# Reading a nanobody interface, one mutation at a time

The target is phosphoribosylglycinamide formyltransferase from Leptospiraceae, possibly only one domain of it, and the binder is a nanobody; residues are numbered sequentially along each chain shown.

Target sequence: MARIVALASGKGTNFRALLEAAAEGRIFEAEFVGLVVDRPHTGAEEAAHEAGIECTVVDYKSFASRKEYDQAFAKAVADYAPDLIVAAGYMRILDDDFVRSYPNRILNIHPSLLPAFPGLHAQRQALEYGVKVSGCTVHFVDEGLDSGPIVVQRAVSVPEGADEAQLTALIRSVEHESYIEAVSLFCEGRLRFDDRRVVILPGREE

Starting nanobody: QVQLQESGGGLVQAGGSLRLSCAASGSSISNFSLGWYRQAPGKQREFVAISTPLENVEAGSVKGRFTISRDNAKNTVYLQMNSLEPEDTAVYYCNVNRGVDDYWGQGTQVTVSA

Predicted complex (target, then binder):
């Protein structure tokens, strides 16, 4: 039974999708034990409450320094004793010491086919470049920008005439299942790390 | 293969309304993203609205006037167009996005007279 903590800053749509999948029995051997948010009054906090999941608010604005925030954030996460951390719309850069404390234990989803278009506004970057195919990537977080080992990628075509809003909606339409797949693989023990590569092991039985 | 059939286009006076339909065959649309695009003479095709399994999005230029909806039981997507303006005159195309593949209908003409 893997203990999962989610991180969010806003609406928490991927977080809601993960909770719904778990409640429907589509993520085996998983328990969501907490949500940590960096501000009060988020949609993610509402989702946690509705699901009976504990939520810890580490309000970034209430700290005198980034260092004090990072320490409080790390403690809030550590108090849940997670096996896996899922970043689901968490908008701040994770502290390097925090990342190093959870090697191959922090997942993130990015709205491009990494390594293309890292960082902010990935959909805008894709459209401006003129790619005909984009998508999303679920990857482990390392100290680099969107550079950690990749678990799942899902592609979408970019139709002629598409704009940023449409591409965002298309990519979002495959994000939830992509994240559910990656979390399920982790919780089932089907991920083996070979240097920076992730090898997906076969399932044991139906 | 998904096949798309648009209908509901026509001539309408400014301020009027039309409802476009896009009937899909060959597969259920419940897991697909379907959208409407338009192309006026001499202009590039532009996004109008999309319905994904998760959400509906209308382009900023038509938001508040056009609404996309779907009926999975009828395998059909609709575009309700209200408060039509002459600038809305175009051929309206239905598109289905299925992963890395997308398919287009033949189009239906909408003409808005002053």
């Amino acid at each position: 039974m893997a203990r999962i903590v989610a991180l969010a800053s806003g609406k928490g749509t991927n977080f809601r999708a993960l909770l719904e999948a778990a409640a429907e029995g589509r993520i085996f051997e998983a328990e969501f034990v907490g949500l940590v948010v960096d501000r009060p009054h988020t949609g993610a906090e509402e989702a946690a409450h509705e699901a009976g999941i504990e939520c810890t608010v580490v309000d970034y604005k209430s700290f005198a320094s980034r260092k004090e925030y990072d320490q409080a954030f790390a403690k809030a996460v550590a108090d849940y004793a997670p096996d896996l951390i899922v970043a689901a719309g968490y908008m701040r850069i994770l502290d390097d010491d925090f990342v190093r404390s959870y090697p191959n234990r922090i997942l993130n989803i990015h709205p491009s086919l990494l390594p293309a278009f890292p960082g902010l506004h990935a959909q805008r970057q894709a459209l401006e470049y003129g790619v005909k195919v984009s998508g999303c990537t679920v990857h482990f977080v390392d100290e680099g920008l969107d550079s950690g080992p990749i678990v799942v990628q899902r592609a979408v075509s970019v139709p002629e005439g598409a704009d940023e809003a449409q591409l965002t909606a298309l990519i979002r339409s495959v994000e939830h299942e992509s994240y559910i797949e990656a979390v399920s693989l982790f919780c089932e023990g089907r991920l083996r790390f070979d240097d920076r590569r992730v090898v997906i092991l076969p399932g044991r039985e139906e | 293969q998904v096949q798309l059939q648009e209908s509901g286009g026509g001539l309408v006076q400014a301020g009027g309304s039309l409802r476009l339909s896009c009937a899909a065959s060959g597969s259920s649309i419940s897991n697909f993203s379907l959208g409407w695009y338009r192309q006026a003479p001499g202009k590039q095709r532009e996004f109008v609205a999309i319905s994904t399994p998760l959400e509906n999005v209308e382009a900023g230029s038509v938001k508040g006037r056009f609404t996309i909806s779907r009926d999975n039981a009828k395998n059909t997507v609709y575009l309700q167009m209200n408060s039509l303006e002459p600038e809305d005159t175009a051929v309206y195309y239905c598109n289905v996005n299925r992963g890395v593949d997308d398919y287009w209908g033949q189009g239906t003409q909408v003409t808005v007279s002053a």

No laboratory measurement stands behind anything below: the structures are computed, and each effect is called from how a structure prediction model rates the interface.

## CDR2 beside the target's A165 and A169

The starting design is the first template. In its CDR2, V57 lies close to the target's A165 and A169 but makes only slight contact with either. What happens if this small aliphatic residue becomes a large aromatic one, V57Y?

The variant is expected to be a much weaker binder, so the template keeps V57. The model no longer places Y57 confidently against the target, which leaves no new contacts to interpret. As this is the only mutation, the loss belongs to it. A likely reason is size: tyrosine may be too bulky for a spot where valine only just fits.

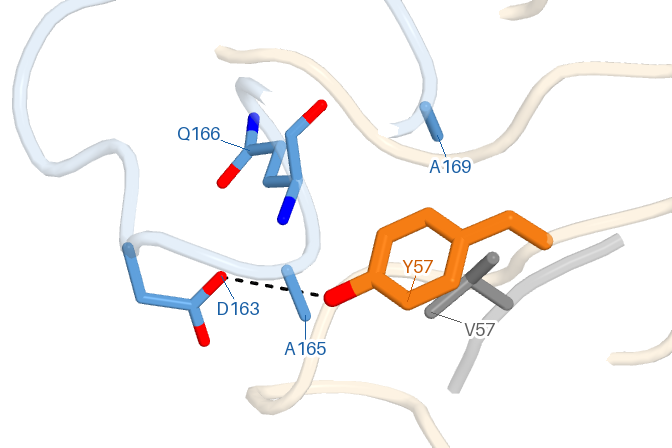
V57Y in close-up, with the old side chain in gray, the new one in orange and the target's D163, A165, Q166 and A169 in blue. The close-ups each come from a single predicted structure, whose polar contacts are dashed; the text counts only contacts that most of the models share.

## CDR3 along the target's strand at A155 to S157

Now take two mutations together, E58Y + D102Q. E58, at the end of CDR2, has no lasting contact with the target. D102, in CDR3, only grazes the target's S157 and P159. Does trading two acidic residues for a tyrosine and a glutamine help?

Here the predicted effect is positive, and both mutations enter the template. Y58 still has no lasting contact, while Q102 now rests against S157 and P159. Elsewhere, V57 settles against A165 and V100 gains a backbone hydrogen bond to S157, though L54 loses its contact with S173 and N97 loses its hydrogen bonding to S157. Losing a negative charge at 102 may suit this surface, but the pair was tried together, so neither mutation can claim the gain.

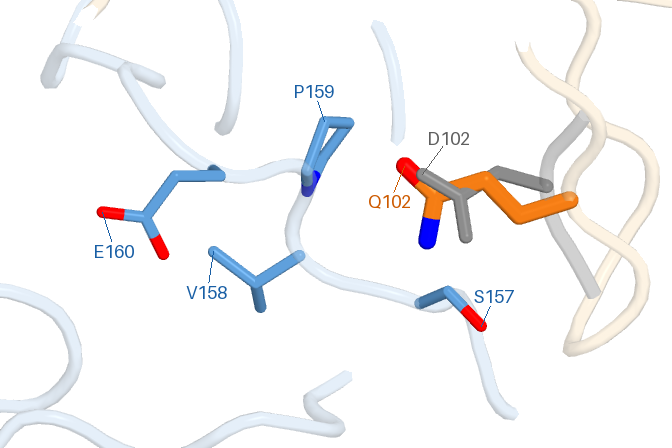
D102Q in close-up, with the target's S157, V158, P159 and E160.

N97, also in CDR3, is left touching only the target's L170. Glutamine carries the same amide group on a longer side chain. Is N97Q worth making?

Yes, according to the model: this variant is expected to be a stronger binder than the template, and it becomes the new one. The side chain of Q97 forms a hydrogen bond to the backbone of S157 and packs against both S157 and L170, while V100 adds a contact with V156. With a single mutation, the credit is clear. The extra length probably lets the amide reach S157 without giving up L170.

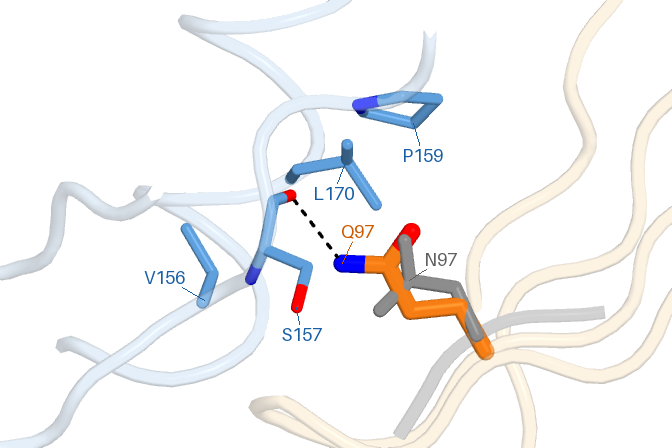
N97Q in close-up, with the target's V156, S157, P159 and L170.

Next comes I50H + G99L. I50, in CDR2, packs against the target's Q166 and L170. G99, in CDR3, has no side chain to offer, but its backbone is hydrogen-bonded to the backbone of S157. Can the interface take a more polar ring at 50 and a bulkier residue at 99?

The predicted effect is strongly negative, and the template stands. Neither H50 nor L99 is placed with confidence, so the contacts cannot say which one does the harm. Histidine's polarity beside L170 and leucine's bulk in place of glycine are both plausible causes.

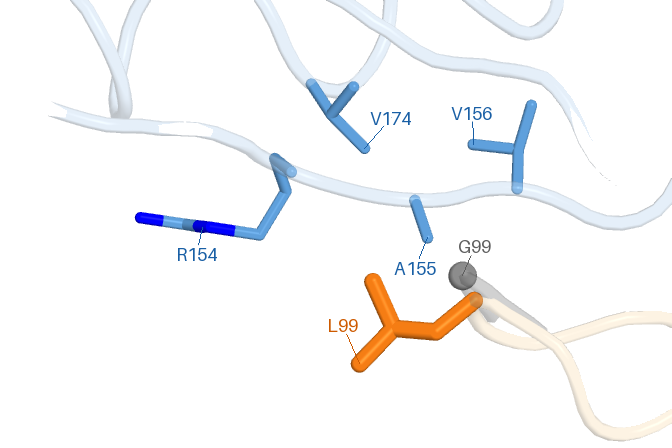
G99L in close-up, with the target's R154, A155, V156 and V174.

What about aromatic rings at two other CDR3 positions, Q97W + V100H? In the template, Q97 has the hydrogen bond and packing just described, and V100 nestles against the target's A155 and V156 while its backbone bonds to S157.

This variant is expected to bind far more weakly, and neither mutation is kept. Both new residues lack a trustworthy placement. Tryptophan cannot replace glutamine's amide, and histidine is more polar than valine beside A155 and V156; either change, or both, could be to blame.

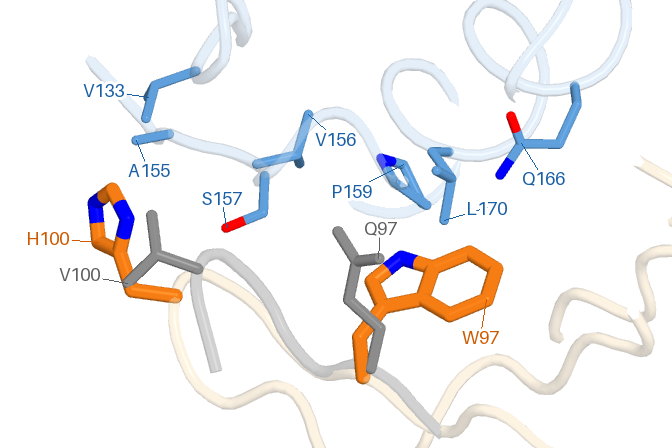
Q97W and V100H in close-up, the variant laid onto the earlier design's pose, with the target's V133, A155, V156, S157, P159, Q166 and L170.

A gentler pair is I50L + V100T. I50 still sits on Q166 and L170, and V100 on A155 and V156. Leucine is an isomer of isoleucine, and threonine is close to valine in size but carries a hydroxyl. Would you expect a shift?

The model sees practically none, and the template is left as it was. L50 touches the same two target residues as before, and T100 keeps both its packing and its backbone hydrogen bond to S157. Similar size and shape probably explain why the contacts survive, although a small gain at one position could be hiding a small loss at the other.

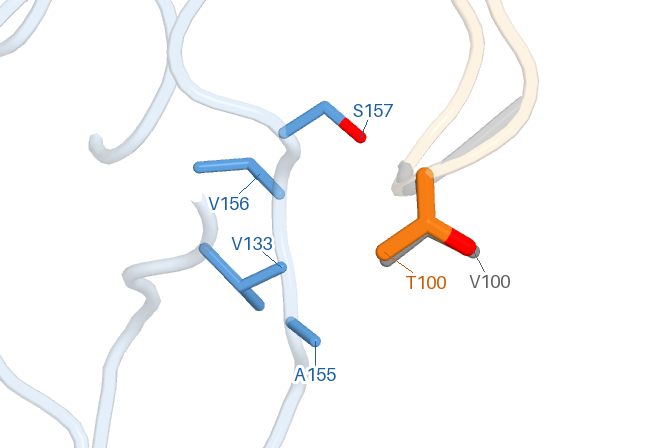
V100T in close-up, with the target's V133, A155, V156 and S157.

Now the backbone itself comes into play, with G99P + V100G. Proline is the most rigid residue and glycine the most flexible, and here they replace two neighbors that both bond to S157 through their backbones. Does the strand contact hold?

The variant is predicted to be much weaker, so G99 and V100 stay. P99 merely brushes A155, and G100 has only faint contact with A155, V156 and S157. D101 picks up a backbone hydrogen bond to S157 and Y37 a contact with Q166, but these evidently do not compensate. Proline's rigidity and the missing valine side chain are both reasonable suspects.

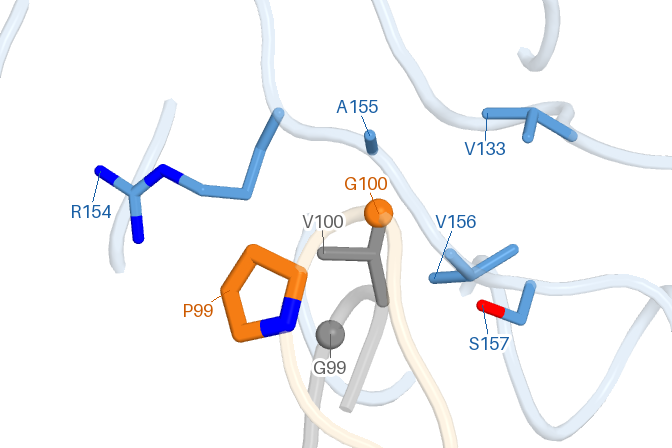
G99P and V100G in close-up, with the target's V133, R154, A155, V156 and S157.

L54D + V100S reaches across two loops. L54, in CDR2, packs against the target's R172 and H176; V100 plays the role already seen. Aspartate brings a negative charge near a positive arginine, and serine is small and polar. Is the charge a good trade?

The model expects a weaker binder, though the drop is not among the largest, and the template is unchanged. D54 has only passing contact with R172, S173 and H176. S100 keeps the backbone hydrogen bond to S157 but loses the packing on A155 and V156, and Q102 comes away from S157. Both mutations remove greasy surface, which may be the common thread, but their shares cannot be separated.

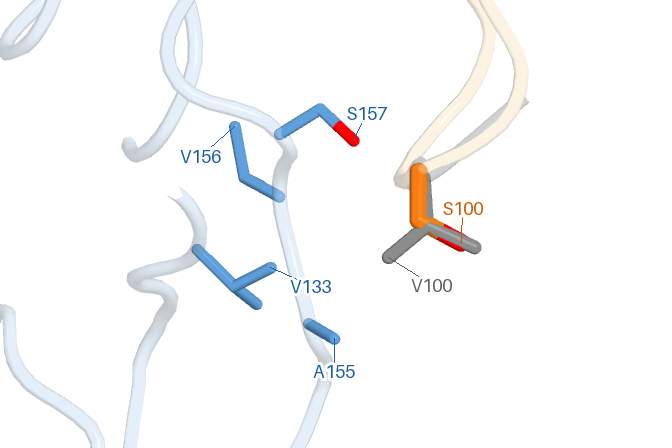
V100S in close-up, with the target's V133, A155, V156 and S157.

D101 sits among these CDR3 residues without a lasting target contact of its own. What does D101V, a swap of charge for a greasy side chain, do?

Very little: the predicted effect is close to neutral, and D101 remains in the template. V101 just grazes S157. A side chain that meets so little of the target probably has little to gain or lose.

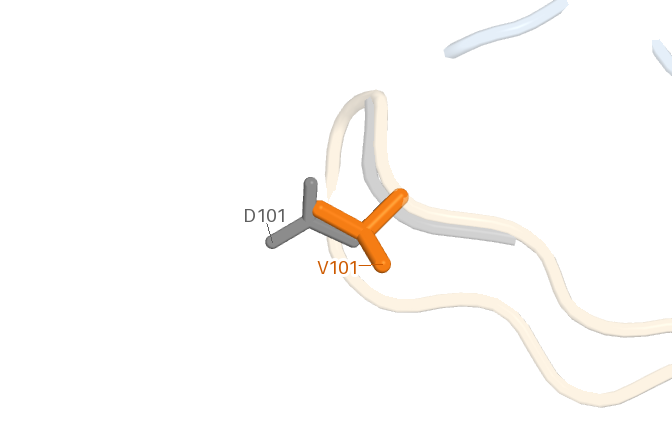
D101V in close-up, where no target residue is close enough to be drawn.

## CDR2 against the target's helix from A165 to H176

Back in CDR2, E55 packs against the target's A169 and forms a salt bridge with R172, while V57 rests on A165. Suppose both side chains are cut down, as E55G + V57A. How much do they matter?

A great deal, it seems: the variant is expected to be a far weaker binder, and both original residues are retained. Neither G55 nor A57 has a confident position. Glycine cannot form the salt bridge with R172, a likely part of the loss, but the smaller residue at 57 may contribute too.

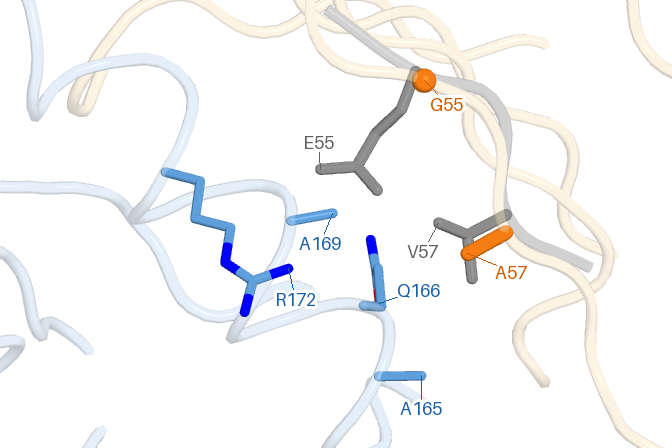
E55G and V57A in close-up, with the target's A165, Q166, A169 and R172.

A subtler test of the same charge is E55Q + G99D. Glutamine matches glutamate closely in size but is neutral, while aspartate puts a charged side chain where G99 had none. Can a hydrogen bond stand in for the salt bridge?

The prediction is again strongly negative, and the template does not move. Q55 does form a hydrogen bond to R172, but the salt bridge and the packing on A169 are gone. D99 keeps the backbone hydrogen bond to S157, so that bond alone does not protect the variant. Lost charge pairing at 55 fits the result, as does an unwelcome side chain at 99.

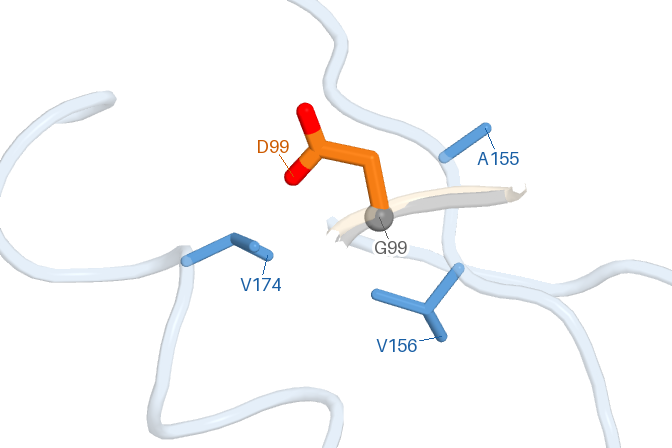
G99D in close-up, with the target's A155, V156 and V174.

S33L + L54V shifts greasy bulk from one place to another. S33, in CDR1, makes light contact with the target's L170 and S173; L54 packs on R172 and H176. Is bulk at 33 a fair exchange for a shorter side chain at 54?

Not by this prediction, which points to a much weaker binder; S33 and L54 stay. L33 does pack on L170 and S173, yet V54 scarcely meets R172 and H176, and Q97 loses its contact with L170. Valine may be too short at 54, and L33 may be disturbing Q97, but the pair leaves this open.

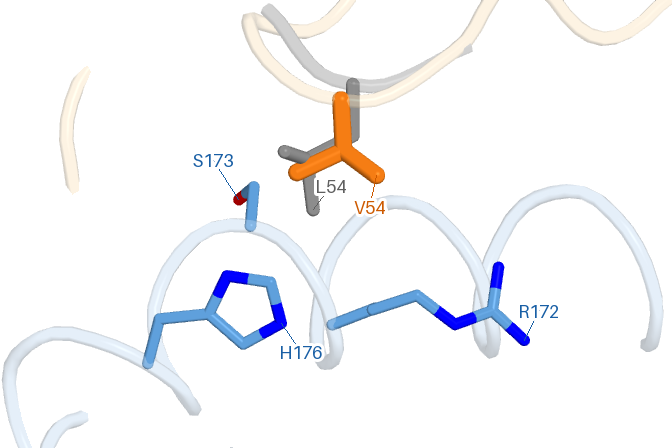
L54V in close-up, with the target's R172, S173 and H176.

## CDR1 and its neighbors over the target's L170 and S173

S33 is tested again in S33I + N56I, this time with a branched aliphatic residue. N56, in CDR2, has no lasting contact with the target. Do two isoleucines improve matters?

This variant is expected to be a stronger binder, and both mutations are carried into the template. I33 packs on L170, while I56 still has no lasting contact. R45, in the framework, now reaches E160, though V57 lets go of A165. Greasy packing between I33 and L170 is a sensible explanation, but the role of I56 is untested on its own.

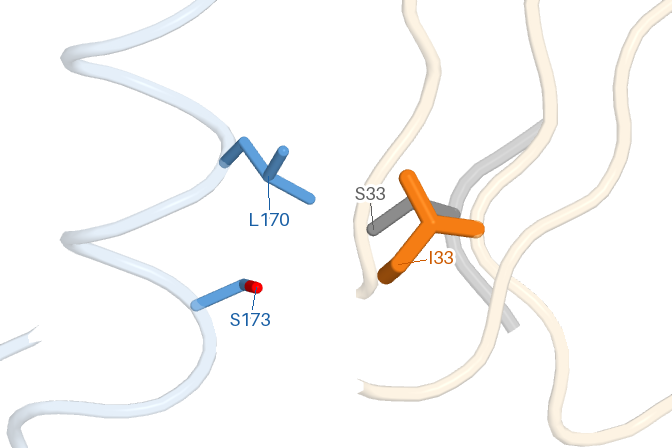
S33I in close-up, with the target's L170 and S173.

Consider T52V + G99W. T52, in CDR2, packs against the target's S173, and G99 holds its backbone bond to S157. Valine is about as large as threonine but lacks the hydroxyl; tryptophan is the largest residue of all. What should follow?

A much weaker binder is predicted, and neither mutation is adopted. Both new side chains lack a reliable placement. Tryptophan's size is the more obvious suspect, but the pairing means V52 cannot be cleared.

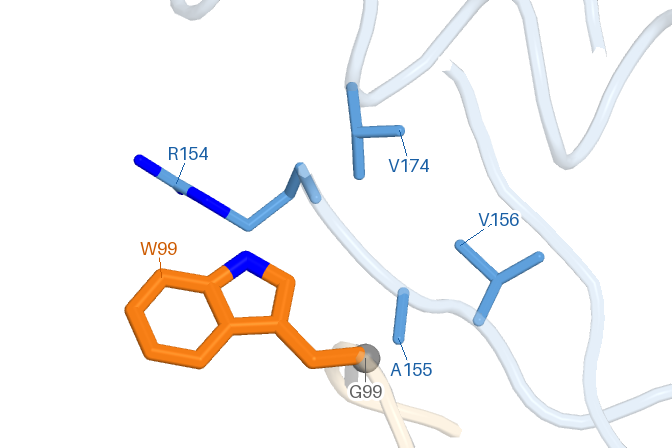
G99W in close-up, with the target's R154, A155, V156 and V174.

Finally, I33F + Q102Y puts aromatic rings at two positions already mutated. I33 packs on the target's L170, and Q102 on S157. Does more surface bring more binding?

The predicted effect is sharply negative, and the template is kept. Oddly, F33 touches both L170 and S173, and Y102 still packs on S157; the only listed loss is R45's contact with E160. The contacts do not really account for so large a drop.

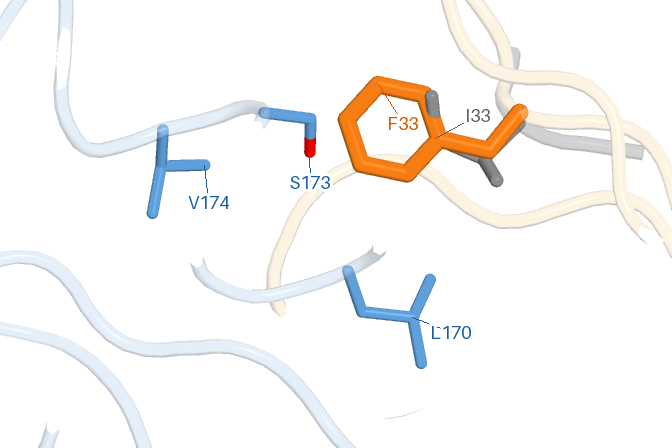
I33F in close-up, with the target's L170, S173 and V174.

The best design overall is therefore the S33I + N56I variant, which also carries E58Y, D102Q and N97Q. It is expected to be a far stronger binder than the starting nanobody.

Final nanobody: QVQLQESGGGLVQAGGSLRLSCAASGSSISNFILGWYRQAPGKQREFVAISTPLEIVYAGSVKGRFTISRDNAKNTVYLQMNSLEPEDTAVYYCNVQRGVDQYWGQGTQVTVSA

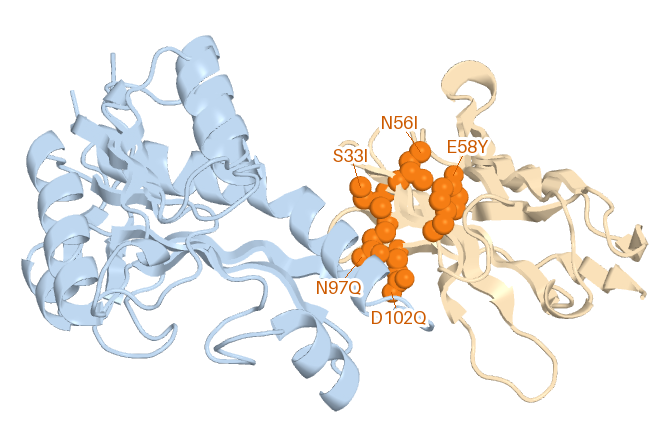
The whole final complex, with the target in pale blue, the binder in pale orange and the side chains that differ from the start as orange spheres.

## What this target wants from a binder

The predictions favor a CDR3 that runs close along the target's strand at A155 to S157. At 97, a glutamine long enough to bond to the backbone of S157 is the best-supported choice, since N97Q was tested alone. At 99, glycine is the safe option: leucine, proline, aspartate and tryptophan all appear in much weaker variants, though always with a partner mutation. At 100, valine packs on A155 and V156, and threonine seems an acceptable substitute; histidine, glycine and serine occur only in weaker pairs. At 102, glutamine arrived with a gain and tyrosine with a loss, neither of them isolated. Position 101 tolerates valine.

Against the helix, the model favors aliphatic side chains at 50 and 54, facing L170 and the R172 to H176 stretch respectively. Leucine seems to serve as well as isoleucine at 50. At 55, a glutamate to pair with R172 looks valuable, as both replacements came with large losses. At 57, tyrosine is best avoided and valine is the sensible default, even though its contact with A165 is absent from the final design. Threonine at 52 is also worth keeping until valine is tried there alone.

At 33, isoleucine over L170 is favored, while leucine and phenylalanine appeared only in much weaker pairs, so greasiness alone is not enough. The framework, never mutated here, contributes as well: Y37, R45, F47 and W104 together cover the target's P159 to G161, D163 and Q166.

The broader lesson is to match size and charge to each spot, and not simply to add bulk. Separating the paired mutations would be the most useful next test.